Designing an antibody against an archaeal molybdopterin synthase sulfur carrier subunit

The starting design is an antibody Fv whose heavy and light chains sit together over a small archaeal protein, the sulfur carrier subunit of molybdopterin synthase. All structures and binding outcomes here come from computation, and none has been measured.

Target sequence: MNIKIRAFGRYKDLMGKSEIKIKLKKGKTIWDVIDLLTEKYPILEKEKRFIIVSRNHTYASLETKLQDGDVITIFPPIVSGG

Starting design: VH: QVQLVQSGAEVKKPGSSVKVSCKASGGSFSQDLASWVRQAPGQGLEWMGWIIPIEGVTNYAQKFQGRVIITADESSNTAYMELNSLKSEDTAVYYCAKKPLGGGGGGGGGGGGDSFIWGQGTMVTVSS VL: DIVLTQTPLSLPVSLGDQASISCRSSQSLLLSDGNNYLHWYLQKPGQSPKLLIYKASNRASGVPDRFSGSGSGTDFTLKISRVEAEDLGVYFCSQLDPYGIMTFGAGTKLELK

The predicted pose of the binder on its target:
């Protein structure tokens, strides 16, 4: 499967790119994408379960199964000073 | 300064729908989270849902799932909340609020830079 | 789901009194960055909520120093050292979880005796 990952906010800065492409085996989930990213960017480990994710412009859970050509967009956790 | 200006008060009959607008002036929604919160007369605040306008992604409170539709129009810097199948219990002031995505930084609006700024509210009255 | 419980629900005062409002959370609001993500708002009649205190103890811009917030984890307090007429209204504690879900306490009405 070919998956496109888009990043917003500080995740764009962390990755140095707004977009990357990856290949995954069939049957993988968004969580598997996040695990792959935390291997390259270990700072993500402590917040990875709270990452806001869309799949093809729709809010998605981390357990969502991927399909070929999916566009996965990641946002930092929504925590603020009020 | 960024301000949120909401559409005017509405009086609706049970079973109808309402669509409230929330326009950002002096800024835009495209880099923000926009949330909708309501307050029945004499009651507390109740979160309805949010939108991230640049992606068009929404998240709705369970209570409103299936009745609420939150949208945004980036070209007009306007978010919308539509509530369907209105009941008398939906009589409330409806607020929009926005904050920056990503949570970071100091600066702006009085509360750590990534705090919500609020619209003035829109009274929706549902009566026969 | 996080529940915020405010006490009291009504707080009658005389001008110049000290006032104290409690907010208890069903879950710890202390995150790994060392901050408590509990906020206080004041809503005056006919107005939208106005932020007073963010992250438990930080005064928002323009908020007088007679307002102070304290607490950590699950127990939080808002204090007003000397109540003025402009302080009357309803006080809400609030939290925003990492998924963007907002939770509010039921409110405390600060009113004249």
């Amino acid at each position: 499967m070919n998956i496109k990952i888009r990043a917003f906010g500080r995740y764009k800065d962390l990755m140095g790119k707004s977009e990357i492409k990856i290949k995954l085996k069939k049957g993988k989930t968004i969580w598997d994408v996040i695990d792959l990213l935390t291997e390259k960017y270990p700072i993500l480990e402590k917040e990875k379960r709270f990452i806001i994710v869309s799949r093809n412009h729709t809010y998605a859970s981390l357990e969502t199964k991927l399909q070929d050509g999916d566009v996965i967009t990641i946002f930092p956790p929504i925590v603020s000073g009020g | 300064q960024v301000q949120l200006v909401q559409s005017g008060a509405e009086v609706k009959k049970p079973g109808s729908s309402v669509k409230v607008s929330c326009k950002a002036s002096g800024g835009s929604f495209s880099q923000d989270l926009a949330s909708w919160v309501r307050q029945a007369p004499g009651q507390g605040l109740e979160w309805m849902g949010w939108i991230i306008p640049i992606e068009g992604v929404t998240n709705y409170a369970q209570k409103f799932q299936g009745r609420v539709i939150i949208t945004a129009d980036e070209s007009s810097n306007t978010a919308y909340m539509e509530l369907n199948s209105l009941k008398s219990e939906d009589t409330a002031v409806y607020y929009c609020a926005k904050k920056p995505l990503g949570g970071g930084g100091g600066g702006g609006g009085g509360g750590g830079g990534d705090s919500f700024i609020w619209g003035q509210g829109t009274m929706v009255t549902v009566s026969s | 789901d996080i529940v915020l419980t405010q006490t009291p629900l009504s707080l009658p005062v005389s001008l110049g009194d000290q006032a104290s409002i409690s907010c208890r959370s069903s879950q710890s609001l202390l995150l790994s960055d060392g901050n408590n993500y509990l906020h206080w708002y004041l809503q005056k009649p006919g107005q939208s909520p106005k932020l007073l205190i963010y992250k438990a103890s930080n005064r928002a811009s323009g908020v007088p120093d007679r307002f102070s917030g304290s607490g950590s984890g699950t127990d939080f307090t808002l204090k007003i050292s000397r109540v003025e007429a402009e302080d009357l209204g309803v006080y809400f504690c609030s939290q925003l979880d990492p998924y963007g879900i907002m939770t509010f306490g039921a409110g405390t009405k600060l009113e004249l005796k």

Residues are numbered sequentially along each chain, not by an antibody numbering scheme. In the starting model, CDR-H2 lies against the target's strands, where heavy-chain Glu55 forms a salt bridge with target Arg6 and heavy-chain Ile52 and Ile54 meet target Phe75 and Phe8. CDR-L3 rests on target Phe50 and Ile52. The target's tail, from Ile78 to Gly82, runs between the two chains. Each mutant is built on the best design so far, called the template, and compared with it.

What happens when heavy-chain Glu55Gln is combined with light-chain His39Tyr and Leu96Tyr? The mutant comes out far behind in the prediction. In the template, heavy-chain Glu55 pairs with target Arg6 and hydrogen-bonds to target Ser54, His57 and Thr73. Light-chain His39 bonds to the backbone of target Ser80, and light-chain Leu96 lies against target Ile78 and Ser80. The mutant cannot be placed reliably. Lost charge or crowding of the tail by the tyrosines could be responsible, but the edits cannot be separated.

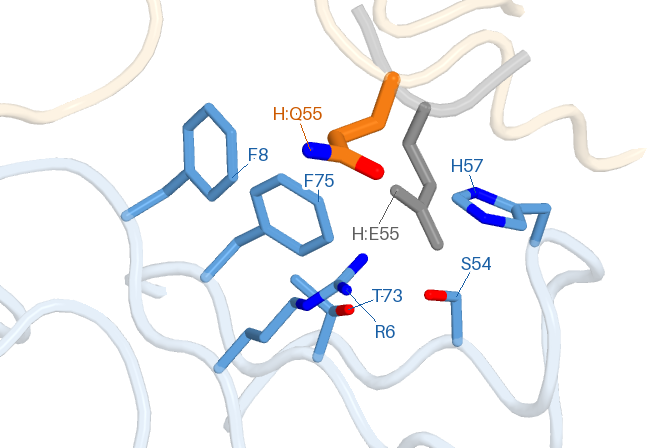
Heavy-chain Glu55Gln near target Arg6, Ser54, His57 and Thr73, with the old side chain gray, the new one orange and target residues blue. Each close-up shows one of several predicted models, with close polar atoms joined by dashes; a bond that most other predictions lack is treated as absent in the text.

How does heavy-chain Glu55Asn fare alone? Computed binding goes down. Asparagine still touches target Phe75, but the salt bridge to target Arg6 and the hydrogen bonds to target Ser54, His57 and Thr73 disappear. It is both neutral and shorter than glutamate, so this polar site probably needs charge, reach or both.

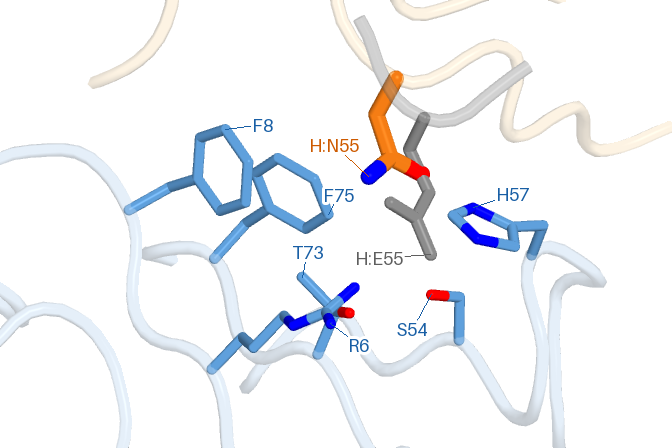
Heavy-chain Glu55Asn with target Arg6, Ser54, His57, Thr73 and Phe75.

What about heavy-chain Glu55Leu together with light-chain Lys55Tyr and Gly100Trp? The predicted effect is strongly negative, and the model finds no dependable arrangement. Besides removing the acid that faces target Arg6, these edits put rings where light-chain Lys55 meets target Gly81 and where light-chain Gly100 grazes target Ile78. Any of them might contribute.

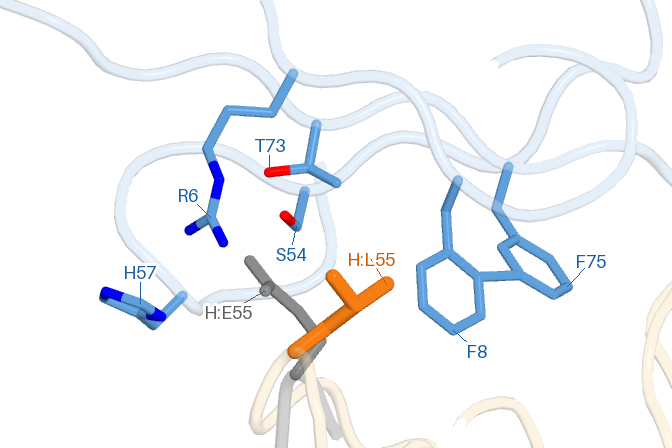
Heavy-chain Glu55Leu with target Arg6, His57, Thr73 and Phe75.

Does heavy-chain Ser115His, in CDR-H3, make a difference? The mutant ranks about level with the template. Serine hydrogen-bonds to the backbone of target Gly81, whereas histidine makes no lasting contact. Light-chain Ser32 picks up a bond to that same backbone, which may compensate, although a few CDR-H2 contacts also fade. The template stays as it is.

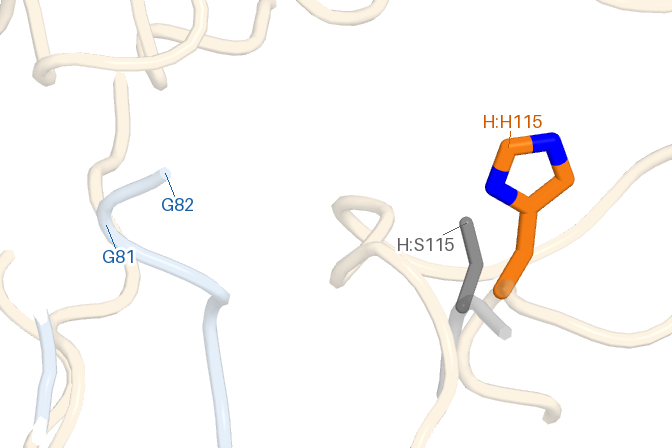
Heavy-chain Ser115His beside target Gly81 and Gly82.

What does heavy-chain Glu55Leu do by itself? It is expected to hurt, and the complex has no trustworthy pose. Leucine could in principle cover target Phe75, but its side chain can neither pair with target Arg6 nor accept hydrogen bonds. Taken with the asparagine result, this suggests that the site values the carboxylate, and that neither a small amide nor a hydrocarbon can stand in for it.

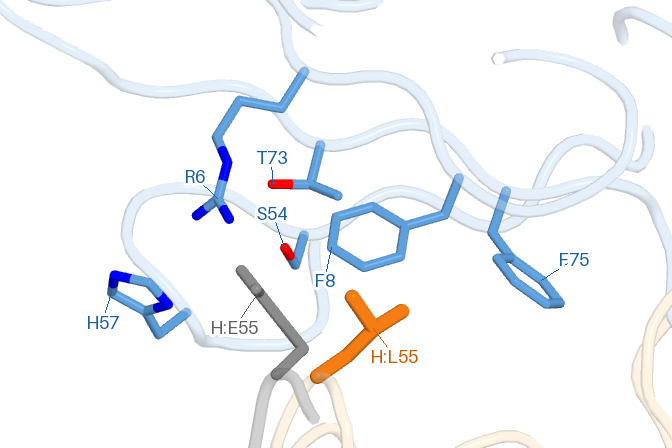
Heavy-chain Glu55Leu among target Arg6, Ser54, His57, Thr73 and Phe75.

How do light-chain Leu31Asp, Asp33Asn and Ala56Val perform together? Computed binding is essentially unchanged. In CDR-L1, position 31 gives up a faint touch on target Val79, while the new Asn33 hydrogen-bonds to target Lys46. Position 56, in CDR-L2, has no stable contact either way. Some contacts with target Ser80 and Gly81 are lost elsewhere, perhaps offsetting the new bond, and the edits are not kept.

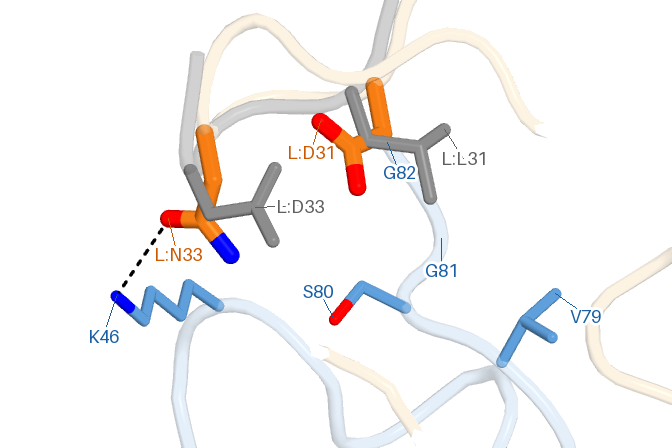
Light-chain Leu31Asp and Asp33Asn with target Lys46, Val79, Ser80 and Gly81.

What follows from heavy-chain Leu33Gln with light-chain Tyr99Phe and Gly100Ser? This mutant ranks far worse, and its position on the target is uncertain. In the template, heavy-chain Leu33 and, more faintly, light-chain Gly100 meet target Ile78, while light-chain Tyr99 lies on target Phe50 and Ile52 and bonds to the backbone of target Arg49. Polar groups beside the hydrophobic Ile78 could be costly, but this mutant alone cannot single out an edit.

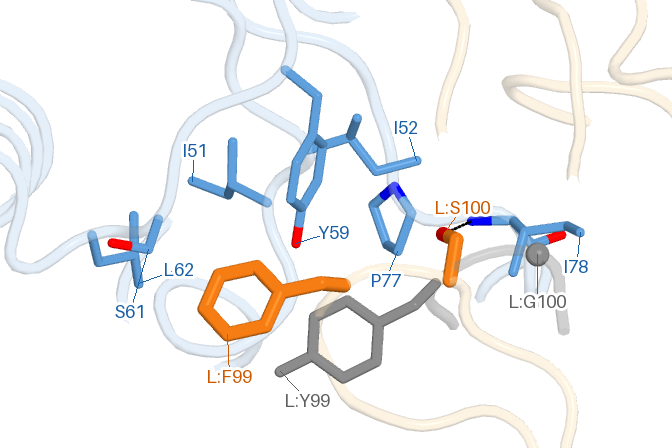
Light-chain Tyr99Phe and Gly100Ser with target Ile52, Tyr59, Pro77 and Ile78.

Where does the combination of heavy-chain Ile52Trp, Gly103Leu and Asp114Thr land? It falls far behind in the prediction, with no credible binding mode. In the template, heavy-chain Ile52 rests on target Phe75, Asp114 touches target Ser80 and bonds to the backbone of target Gly81, and Gly103 has no regular partner. Tryptophan may be too large for its spot, or the CDR-H3 edits may reshape that loop.

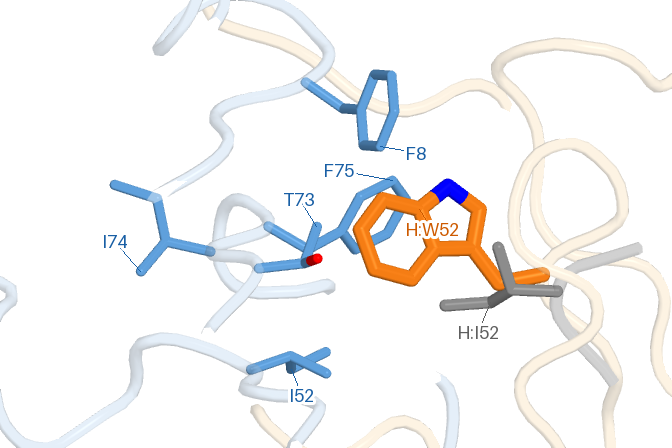
Heavy-chain Ile52Trp with target Phe8, Ile52, Thr73 and Phe75.

Does light-chain Leu31Ile change the picture? The predicted effect is neutral. Leucine only brushes target Val79, and isoleucine makes no persistent contact. Hydrogen bonds from CDR-H3 to target Gly81 drop out and light-chain Leu96 gains target Val79, with no clear net result. Position 31 appears peripheral, and the template keeps its leucine.

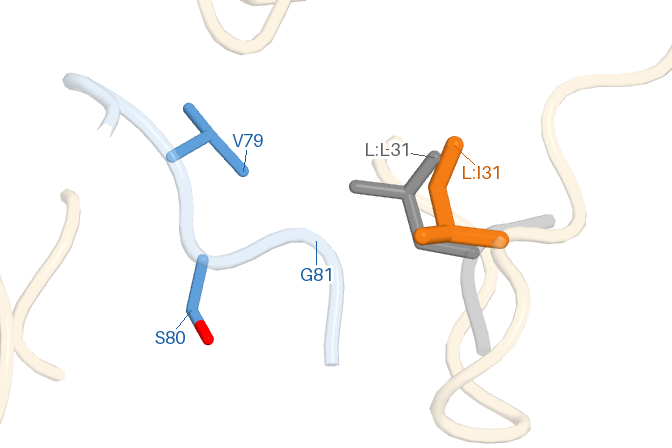
Light-chain Leu31Ile near target Val79, Ser80 and Gly81.

What is the result of heavy-chain Val57Tyr and Phe116Met plus light-chain Asp97Trp? Computed binding goes down sharply, and no well-defined complex emerges. Heavy-chain Val57 normally nestles against target Ser54, Thr58 and Tyr59, where a tyrosine might not fit. Heavy-chain Phe116 skims target Ser80 and Gly82, and light-chain Asp97 skims target Ile78. Each edit's share is unknown.

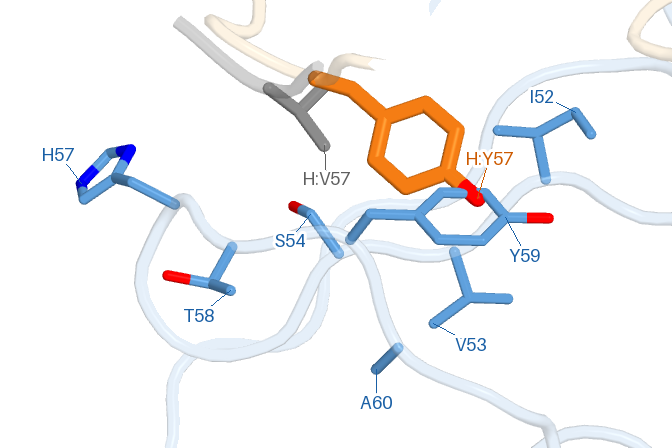
Heavy-chain Val57Tyr, overlaid on the template's pose, with target Ser54, His57, Thr58 and Tyr59.

How does light-chain Gly100Val, in CDR-L3, compare? It ranks worse, and the model cannot settle on a placement. The glycine makes only glancing contact with target Ile78, so lost contact explains little. Tryptophan and serine here also belonged to lower-ranking mutants, so the loop may need glycine's small size or its backbone freedom.

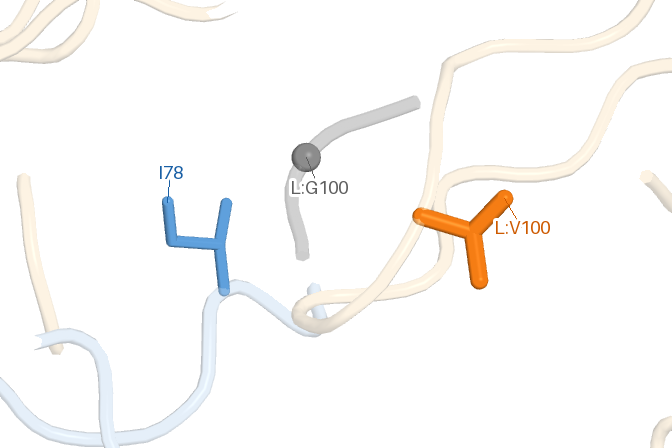
Light-chain Gly100Val, overlaid on the template's pose, beside target Ile78.

What does light-chain Tyr99Phe do on its own? It comes out ahead in the prediction and becomes the new template. The ring keeps its contacts with target Phe50 and Ile52, while the hydrogen bond to the backbone of target Arg49 is lost. No new contact explains the gain, but a plain aromatic ring may suit this hydrophobic patch better than one whose hydroxyl must shed water. The earlier loss with this edit therefore probably arose from its companions, heavy-chain Leu33Gln and light-chain Gly100Ser.

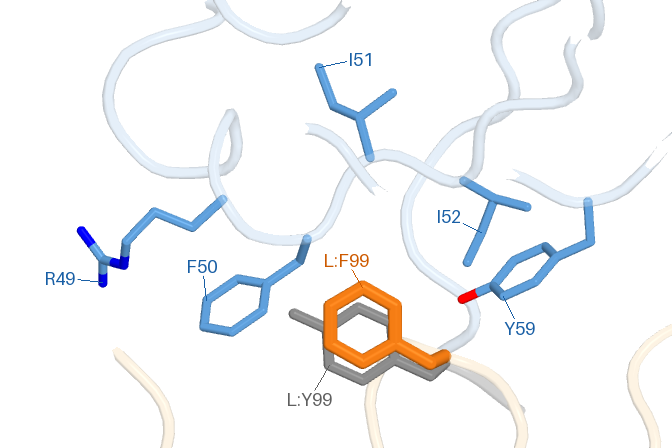
Light-chain Tyr99Phe with target Arg49, Phe50, Ile52 and Tyr59.

And light-chain Asp97Trp alone? It is expected to hurt a great deal, leaving no reliable pose. Aspartate has only marginal contact with target Ile78, but its neighbor, light-chain Pro98, makes a backbone hydrogen bond to that residue. A bulky indole may distort this part of CDR-L3. The edit could be enough to account for the earlier combination that contained it.

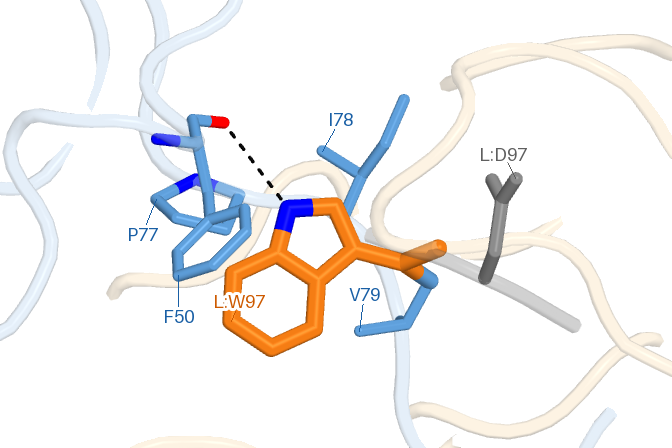
Light-chain Asp97Trp with target Phe50, Pro77, Ile78 and Val79.

What comes of heavy-chain Asn59Glu, in CDR-H2? The mutant ranks far worse and cannot be positioned with confidence. Asparagine only lightly touches target Tyr59, so the contacts do not explain so large a drop. One possibility is that a negative charge is poorly accommodated beside that ring.

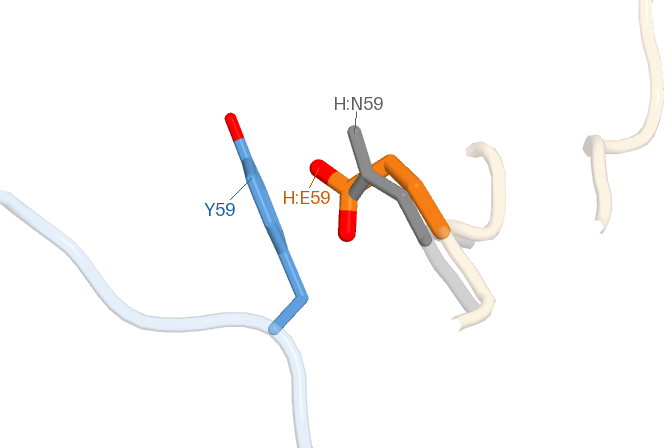
Heavy-chain Asn59Glu next to target Tyr59.

What effect does heavy-chain Gly56Asn have? The predicted effect is negative. Both residues just graze target His57, and the main change is next door, where heavy-chain Glu55 loses its hydrogen bonds to target Ser54 and Thr73 and its packing on target His57. Heavy-chain Val57 gains contact with target Phe75, evidently without making up for this. Glycine probably allows the turn that aims the glutamate.

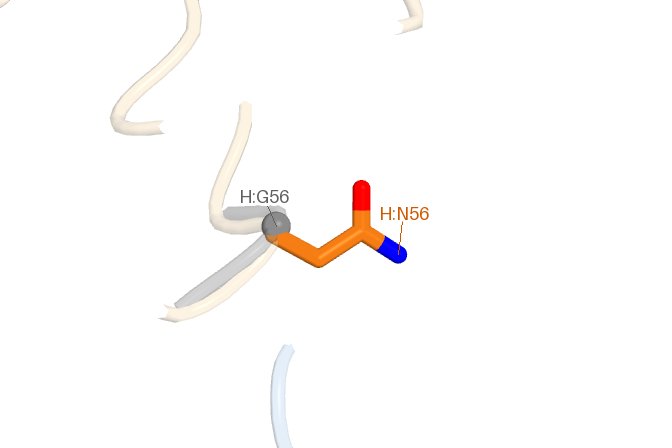
Heavy-chain Gly56Asn, with no target residue near enough to be drawn.

How do heavy-chain Asp114Ser and Phe116Tyr work with light-chain Leu96Thr? Computed binding goes up, and all three edits enter the template. Heavy-chain Ser114 bonds through its backbone to target Gly81, which the aspartate also held. Heavy-chain Tyr116 keeps phenylalanine's backbone bond to target Gly82 and adds packing against target Ser80 and Gly82. Light-chain Thr96 retains target Ser80 but releases the leucine's contacts with target Ile78 and Val79. Elsewhere, light-chain His39 gains a bond to the backbone of target Gly82, and heavy-chain Trp50 reaches target Ile52. The tail may sit better in a more polar groove with one less acid near its terminal carboxylate, though the credit belongs to the set.

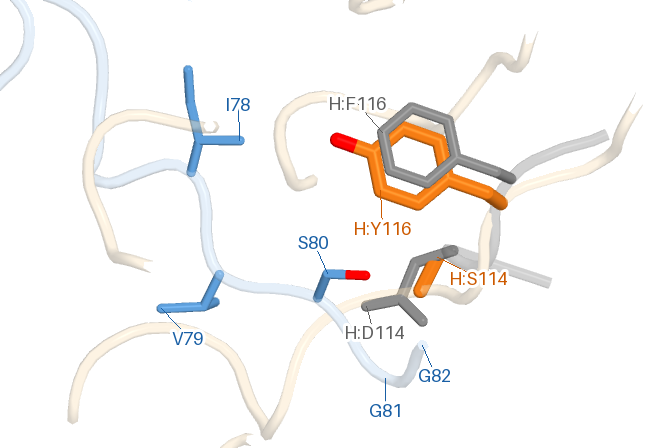
Heavy-chain Asp114Ser and Phe116Tyr along the target's tail, from Ile78 to Gly82.

What happens with heavy-chain Asn59Asp and Gly112Asn plus light-chain Tyr37His? The mutant comes out behind in the prediction, and its pose shifts. Heavy-chain Asp59 still lies against target Tyr59, but heavy-chain Asn112 loses glycine's light touch on the tail, and light-chain His37 keeps target Val79 while losing Ser80. Heavy-chain Trp50 parts from target Ile52 and Ile78, which may outweigh a new bond from heavy-chain Lys99 to the Ile78 backbone. No edit is isolated, although both acids tried at heavy-chain position 59 accompany a loss.

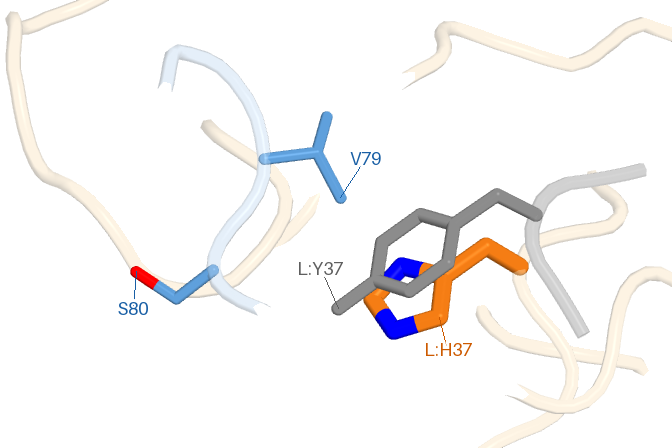
Light-chain Tyr37His with target Val79 and Ser80.

How does the framework edit light-chain Tyr54Leu turn out? It ranks worse. Leucine still touches target Gly81, and the only contact lost is between heavy-chain Val57 and target Thr58, so the contacts offer little explanation. A flat ring may cover the exposed glycine backbone better than a branched side chain does.

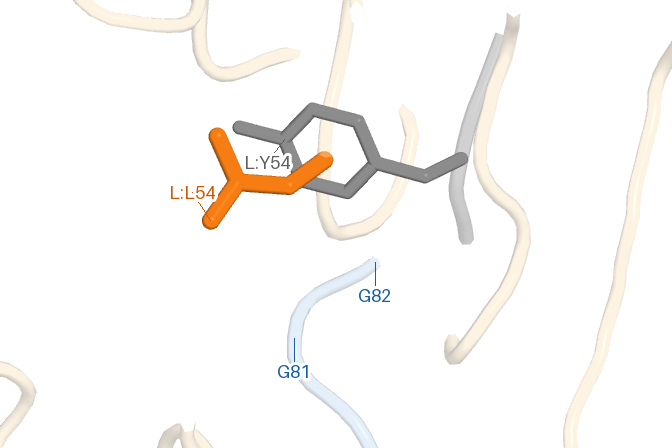
Light-chain Tyr54Leu beside target Gly81 and Gly82.

The best design overall carries heavy-chain Asp114Ser and Phe116Tyr with light-chain Leu96Thr and Tyr99Phe. It ranks far better than the starting design in predicted binding, and its interface is modelled with confidence.

Final design: VH: QVQLVQSGAEVKKPGSSVKVSCKASGGSFSQDLASWVRQAPGQGLEWMGWIIPIEGVTNYAQKFQGRVIITADESSNTAYMELNSLKSEDTAVYYCAKKPLGGGGGGGGGGGGSSYIWGQGTMVTVSS VL: DIVLTQTPLSLPVSLGDQASISCRSSQSLLLSDGNNYLHWYLQKPGQSPKLLIYKASNRASGVPDRFSGSGSGTDFTLKISRVEAEDLGVYFCSQTDPFGIMTFGAGTKLELK

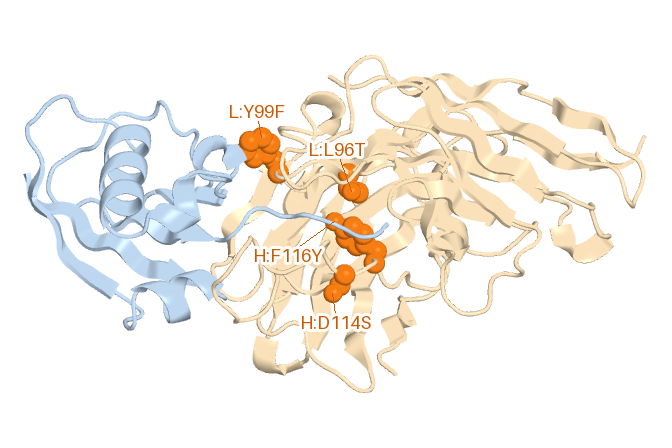
The whole final complex, with the target pale blue, the binder pale orange and the side chains that differ from the start as orange spheres.

For this target, the predictions favor a glutamate at heavy-chain position 55, facing target Arg6, Ser54, His57 and Thr73, with glycine at position 56 beside it. Around it, heavy-chain Trp50, Ile52, Ile54 and Val57 give hydrophobic cover to target Phe8, Tyr59 and Phe75. On target Phe50 and Ile52, phenylalanine is preferred to tyrosine at light-chain position 99. The target's tail is modelled as best held by hydrogen bonds to its backbone, in a groove lined by heavy-chain Ser114 and Tyr116 and light-chain Thr96, a set tested only together, with light-chain Tyr54 over target Gly81.

The predictions argue against removing the charge at heavy-chain position 55, placing an acid at heavy-chain position 59, putting tryptophan at light-chain position 97, trading light-chain Tyr54 for leucine, or replacing the glycines at heavy-chain position 56 and light-chain position 100. Light-chain position 31 and heavy-chain position 115 tolerate the edits tried, but several other residues that hardly touch the target appear to matter, probably by shaping the loops that do.